The target is an archaeal TATA-box-binding protein.

Target sequence: MVEVEVENIVVSFSVSSCLDLPILAKILPDAHYNPDEVPVIILQFPHPRSMATLSSTGQVTVTGPRSMEEVDDVIRMVFDRLNVAGVEVNETPEVTIQNVTTSTDLHQKIKLRHIARSLQIEGYSPRIFPGLIYNRDDPNTVILLFDSGKIVCNGLRLEDVTVALEKMLEKLLSFGMKMEEDVCQK

Starting minibinder sequence: SMLLRLLLKFLREADDPEEQAIIAFSFFNEYLRIIKENSSSSKQKSRKEEQQEAIDLLAEFFEELRKQ

The predicted pose of the binder on its target:
Amino acid sequence: MVEVEVENIVVSFSVSSCLDLPILAKILPDAHYNPDEVPVIILQFPHPRSMATLSSTGQVTVTGPRSMEEVDDVIRMVFDRLNVAGVEVNETPEVTIQNVTTSTDLHQKIKLRHIARSLQIEGYSPRIFPGLIYNRDDPNTVILLFDSGKIVCNGLRLEDVTVALEKMLEKLLSFGMKMEEDVCQK
Amino acid sequence: SMLLRLLLKFLREADDPEEQAIIAFSFFNEYLRIIKENSSSSKQKSRKEEQQEAIDLLAEFFEELRKQ
């Protein structure tokens, strides 16, 4: 079992059966609304760093929180904004976790170009994006590898992410990474 | 675009390219969800096609971020 840190949690919930977004955008402070680009209102919060999208169907999606406590904080801030705008909201919505992002740290540098060749990954371009993206094992998970030894995984549930990280660690070991026996002149 | 500008605000608070990459990755998953949900056509994209679109947008976003 690898030790992981939660980096992001995406949740969704319904506040009503419909929202009048043009009207709400005029009332809500700090609302971002450009329906020519996307037909949602975006609320951006600094603490916790987060973003909420409000659709005309009354569905809300939140990203940014790193814990369920932070999820609750952002949900409360969304309710406060809607209450100020006079919107009748469901005070106890069913909150669904849509996906999670976690990281683990190997505490040693890894050679991403070697790993990319071993995994037969094309398109590793560190000048453009500093990590190696791997998405071949599970259609619902994506892994980011960084040369610092940090490994990041996004998946639908925490257990899916944990399994994916464990499989990646097995691959890295098979490529010659040795944690306990590779004590060089450090 | 509005979505890219909002994401750039978040990234200015991160000091570290790895943290920036994690935030950008999470944002582009949400961005693709928003675009997908507002398509008027019946779509049957493979999971590889969706993942490749996310990877392409992530690369484009980081190129734009580097210009800031």

Everything here is computational: the structures are predicted, and a calculation, not an experiment, decides each outcome.

Q: With the starting design as the reference, what does K9N do in the binder's first helix?

A: The calculation is indifferent, and the reference stays. Lys9 rests against the target's Gln44, which the shorter Asn9 only grazes. That contact appears to contribute little.

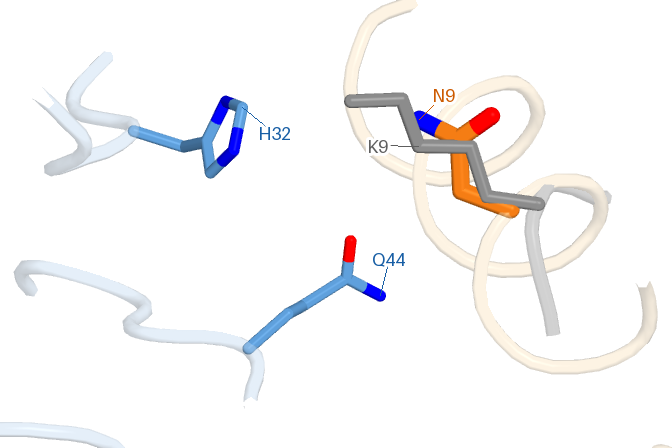
K9N beside the target's His32 and Gln44, with the old side chain in gray, the new one in orange and target residues in blue. Here and below, any dashes link polar atoms that lie close in one sampled model; the description keeps to bonds found in a majority of the models.

Q: What about L6I, one turn earlier in the same helix?

A: The modelled interface is essentially unchanged, so the change is not kept. Like leucine, Ile6 lies against the target's His32, Ile42 and Gln44 and makes a backbone hydrogen bond with Gln44. Either of these similarly sized hydrophobic residues seems to fit.

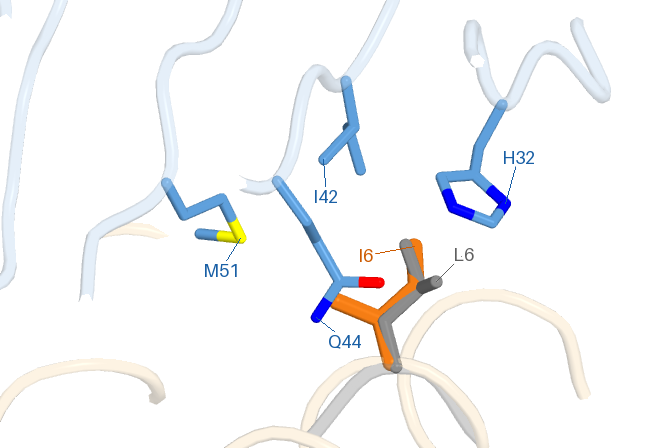
L6I with the target's His32, Ile42, Gln44 and Met51.

Q: Suppose L6I comes together with R47F and A59L, both in the third helix?

A: This mutant is favored by the calculation and becomes the reference, with all three changes. Arg47 only brushes the target's Pro139 and Asn140, whereas Phe47 settles against Asn140, Thr141 and Leu156. Ala59 hardly reaches the target's Ile128, while Leu59 meets Phe129. Nearby, the binder's Phe62 and Arg66 gain contacts with Ile128, although Ile6 loses Gln44.

Since L6I alone makes no difference, the added hydrophobic surface on the third helix is the likelier cause, but the shares of Phe47 and Leu59 cannot be separated.

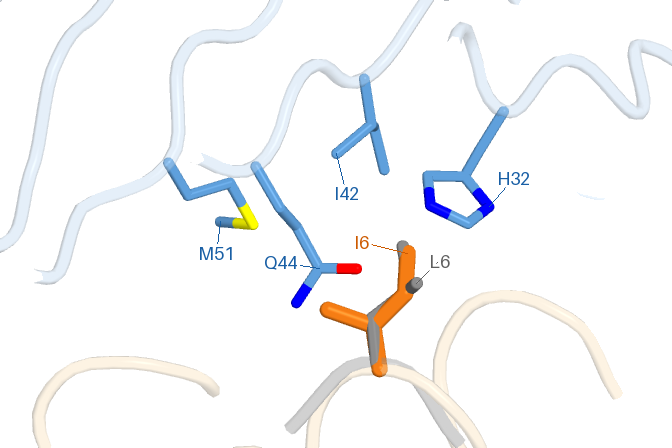
L6I, one of this mutant's changes, with the target's His32, Ile42, Gln44 and Met51.

Q: What follows from the reversal I6L, combined with K48E and F62M in the third helix?

A: The modelled interface deteriorates, and the reference stands. Leu6 recovers the backbone hydrogen bond with the target's Gln44, and Met62 touches Ile128 and Phe129 just as Phe62 does. The conspicuous loss is at binder position 48. Lysine there hydrogen-bonds to the target's Asn135 and the backbone of Asp138 and Thr141, while glutamate merely leans on Pro139. Unable to donate those bonds, Glu48 is a plausible culprit, though it is not tested alone.

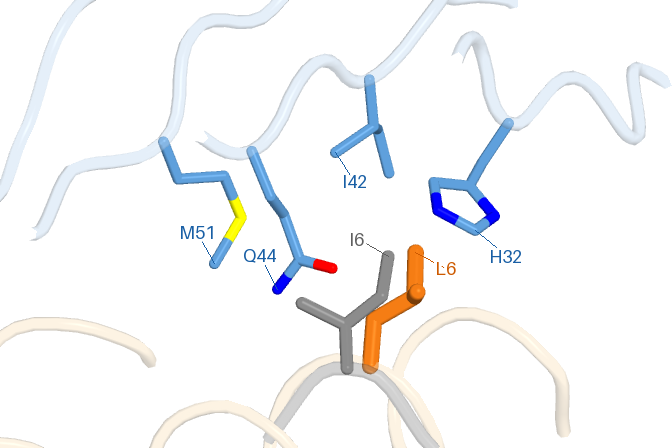
I6L with the target's His32, Ile42, Gln44 and Met51.

Q: How does F10Q fare, putting a polar amide in place of a ring on the first helix?

A: The modelled interface improves, and this mutant is the new reference. Phe10 lies against the target's Gln44, Arg49 and Met51, whereas Gln10 only skims Gln44 and Met51. Elsewhere, the binder's Ile55 gains the target's Val142, Leu59 gains Ile133, and Glu18 is no longer close to the like-charged Asp147. The local contacts do not explain the gain; perhaps removing the ring lets the whole binder seat differently.

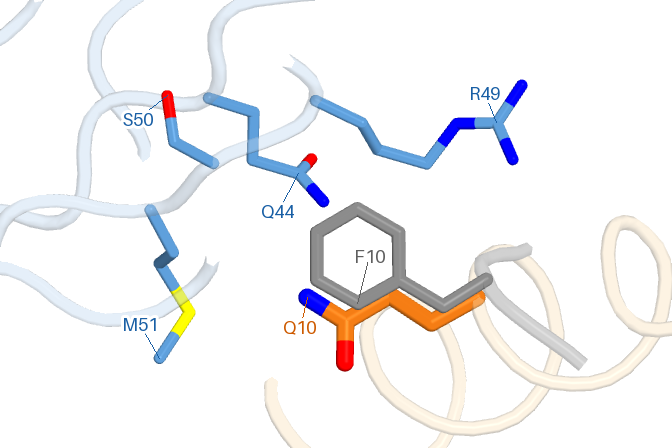
F10Q with the target's Gln44, Arg49, Ser50 and Met51.

Q: What happens with E18D in the second helix, plus L58F and E63P in the third?

A: The calculation strongly disfavors this mutant, and none of it is kept. No reliable placement on the target emerges, so only the old contacts can be described. Glu18 touches the target's Phe146 and Lys150 and hydrogen-bonds to Ser148, Leu58 sits on Phe129, and Glu63 rests on Ile128. Proline could disrupt the helix, aspartate could fall short of Ser148, and phenylalanine could crowd Phe129. Any or all may be responsible.

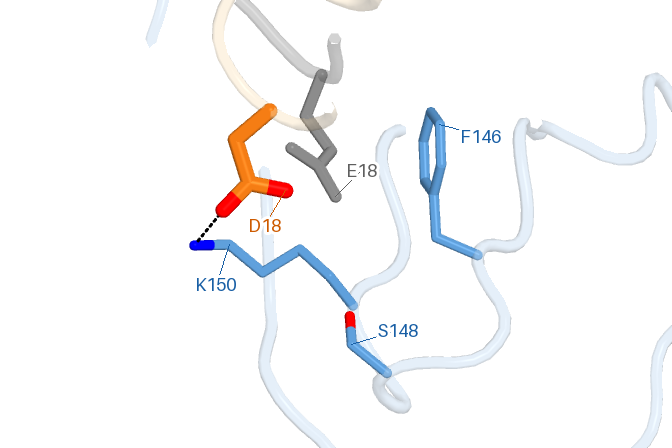
E18D with the target's Phe146, Ser148 and Lys150.

Q: Does P17D, near the start of the second helix, make a difference?

A: The mutant comes out about level with the reference, which is retained. Pro17 has only glancing contact with the target's Pro130 and Phe146, and Asp17 with Pro130 alone. A charge at this rim position seems to be tolerated without adding anything.

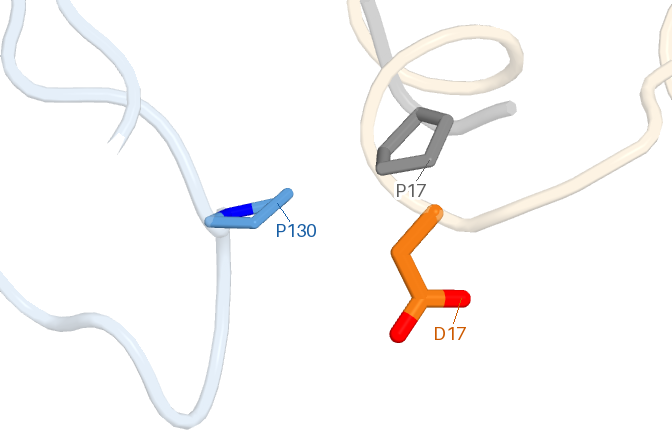
P17D beside the target's Pro130.

Q: And Q52E, which adds a negative charge to the third helix?

A: The calculation has no real preference, so Gln52 stays. Both side chains just brush the target's Asn135, which may be why the charge matters little. The binder's Gln51 gains a contact with the target's Thr141, while its Ser1 loses a hydrogen bond to Glu37 and its Arg66 lets go of Ile128, with no clear net effect.

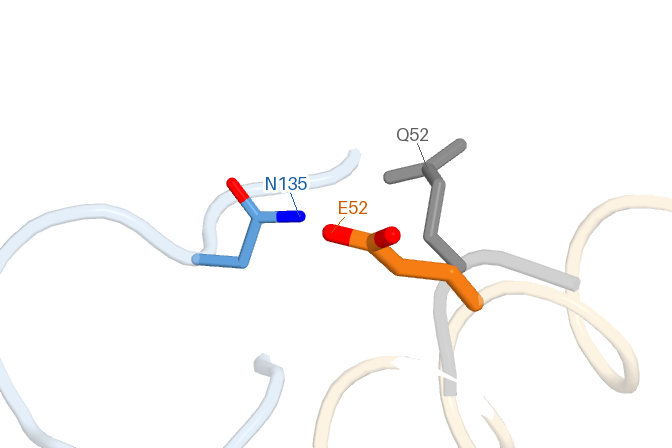
Q52E beside the target's Asn135.

Q: What is the effect of I22Y, in the second helix?

A: It is disfavored by the calculation, and the reference keeps Ile22. Tyrosine retains isoleucine's contacts with the target's Glu7, Thr101 and Val152 and adds a hydrogen bond to the target's Arg66. Meanwhile, the binder's own Arg66 loses its hold on the target's Ile128, but that also happens with Q52E at no evident cost. The contacts leave the result unexplained, though a large ring may sit less comfortably on these strands than a compact side chain.

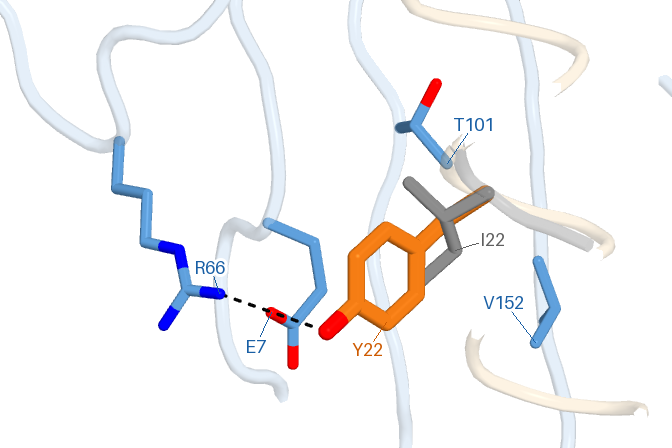
I22Y with the target's Glu7, Arg66, Thr101 and Val152.

Q: How does the third helix respond to L59P?

A: The modelled interface deteriorates sharply, and the mutant is discarded. Leu59 nestles against the target's Phe129 and Ile133, but with proline the model finds no dependable arrangement of the complex. Proline lacks the backbone hydrogen that a helix needs for its internal bonds, so it probably distorts the helix as well as removing a hydrophobic contact.

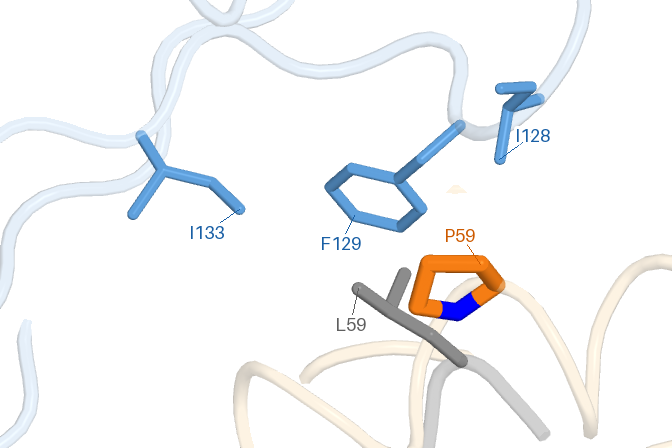
L59P with the target's Ile128, Phe129 and Ile133.

Q: What comes of F47Y, which adds a hydroxyl to a ring in the third helix?

A: The result is roughly a tie, and Phe47 remains. Tyr47 keeps the contacts with the target's Asn140, Gly155 and Leu156, adds Thr141, and hydrogen-bonds to both the side chain and backbone of Asn154. The binder's Ile6 loses the target's Ile42. The new bonds bring no predicted advantage, possibly because they only repay the cost of taking polar groups out of water.

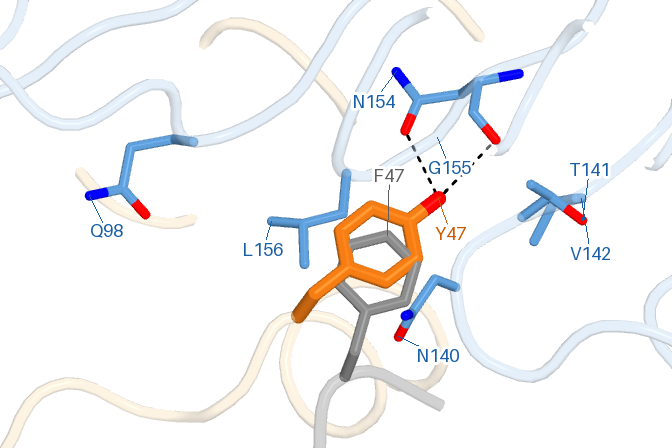
F47Y with the target's Gln98, Asn140, Thr141, Val142, Asn154, Gly155 and Leu156.

Q: What does R66Q do near the end of the binder's third helix?

A: The calculation favors it, and Gln66 joins the reference. The binder's Arg66 lies against the target's Arg127 and Ile128 and hydrogen-bonds to the backbone of both. Glutamine keeps only the bond to Arg127. Fewer contacts thus accompany a better result, perhaps because a neutral amide can make that bond without placing a positive charge beside the target's arginine.

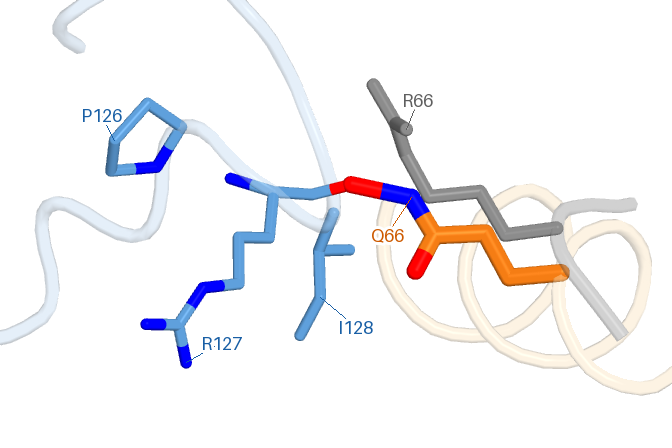
R66Q with the target's Pro126, Arg127 and Ile128.

Q: What about L4H, near the start of the first helix?

A: The modelled interface deteriorates, so leucine stays. Leu4 scarcely reaches the target's Glu37, and His4 has no consistent contact at all. Farther away, the binder's Ile22 loses the target's Thr101 and Ile34 loses Val38. So slight a local contact hardly accounts for the outcome. Leucine may instead help stabilize the binder's own helices.

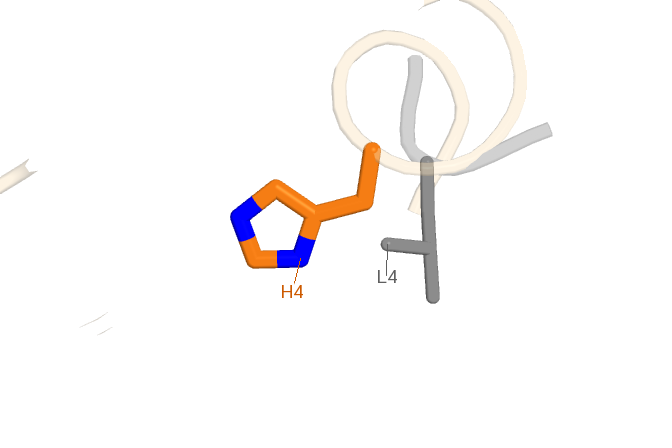
L4H, with no target residue near enough to be drawn.

Q: How do L3K, P17Y and E63R fare together, one in each helix?

A: They are heavily disfavored, and the reference is unchanged. Leu3 lies against the target's Glu37 and Val38 and makes a backbone hydrogen bond with Glu37. Lys3 gives these up and sits against the hydrophobic Ile42, a poor partner for a charge. Tyr17 touches the target's Pro130 where Pro17 touches Phe146, and Arg63 largely loses the contact that Glu63 has with Ile128. The binder's Ile22 also parts from the target's Glu7 and Thr101. Lys3 is a reasonable suspect, but the damage cannot be assigned to one change.

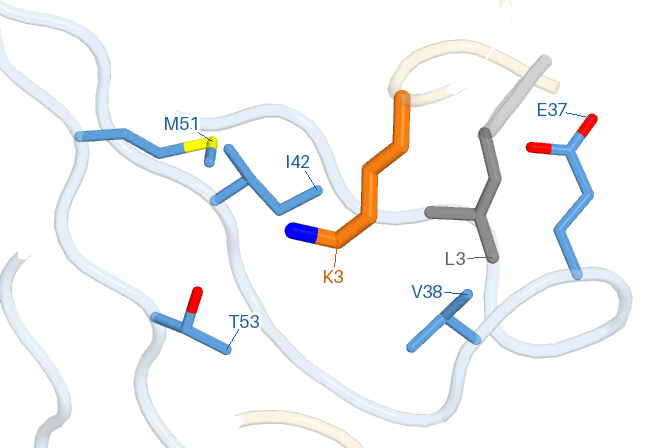
L3K with the target's Glu37, Val38, Ile42, Met51 and Thr53.

Q: What happens when E30A shortens a side chain in the middle of the second helix?

A: The modelled interface improves, making this mutant the reference. Glu30 presses on the target's Thr53 and Thr61 and hydrogen-bonds to Thr53. Ala30 touches Thr63 instead, and the binder's Arg33 gains a hydrogen bond to the target's Gln98. Alanine suits helices and avoids burying a charge against uncharged strands, which may outweigh the lost bond. The gain comes even though the binder's Glu18 is again close to the target's Asp147.

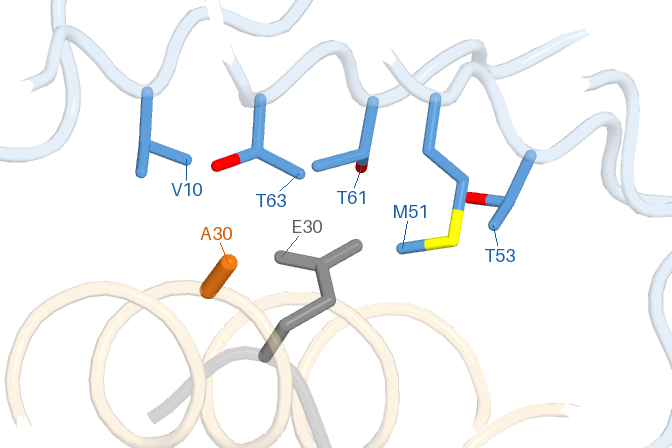
E30A with the target's Val10, Met51, Thr53, Thr61 and Thr63.

Q: And I34V, one turn farther along that helix?

A: This mutant is disfavored by the calculation and is not adopted. Ile34 spans the target's Thr53 and Thr61, while Val34 touches Val40 and Thr53 and no longer reaches Thr61. The binder's Asn38 also loses its hydrogen bond to the target's Ser55, and Ile22 and Ser26 lose Glu7 and Asn8, despite a few new contacts elsewhere. Isoleucine's extra carbon may help hold the helix in position across the strands.

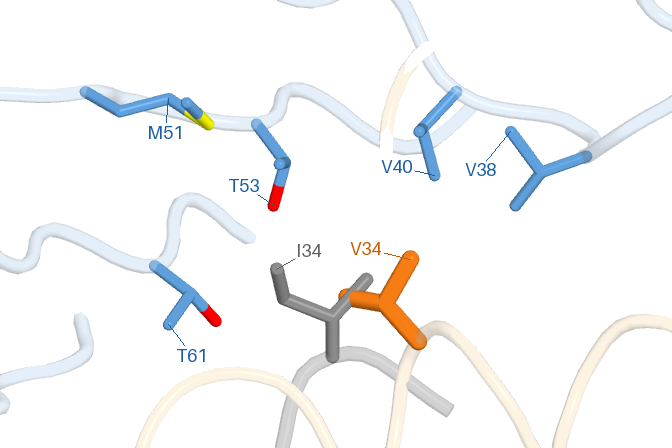
I34V with the target's Val38, Val40, Met51, Thr53 and Thr61.

The best design overall carries L6I, F10Q, E30A, R47F, A59L and R66Q. The calculation favors it over the starting design by a wide margin and models its interface with confidence.

Final sequence: SMLLRILLKQLREADDPEEQAIIAFSFFNAYLRIIKENSSSSKQKSFKEEQQEAIDLLLEFFEELQKQ

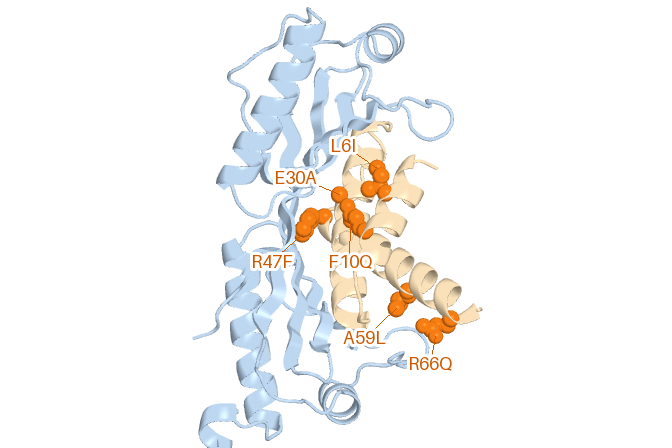
The whole final complex, with the target in pale blue, the binder in pale orange and the side chains that differ from the start as orange spheres.

What does this target want from a binder? The predictions favor hydrophobic side chains over its strands and neighboring loops. The binder's Ala21, Leu58, Leu59 and Phe62 gather around the target's Phe129, and Phe25 and Ile55 cover Val142, though most of these are not tested singly. On the first helix, Met2 and Leu3 meet the target's Ile42, and position 6 accepts leucine or isoleucine. Isoleucine is preferred to tyrosine at binder position 22 and to valine at 34, while either phenylalanine or tyrosine serves at 47, beside the target's Leu156.

Among the binder's polar residues, the final model has Glu13 in a salt bridge with the target's Arg49, and hydrogen bonds from Glu18 to Ser148, Arg33 to Gln98, Asn38 to Ser55 and Lys48 to the backbone of Asn135. Smaller, uncharged residues are favored at three binder positions: glutamine at 10 and 66, and alanine at 30. Positions 9, 17 and 52 tolerate the single changes tried.

The predictions argue against proline within the third helix and histidine at position 4, and more tentatively against lysine at 3 and glutamate at 48. They also caution against adding contacts or hydrogen bonds for their own sake: on this target, fit and charge seem to matter more.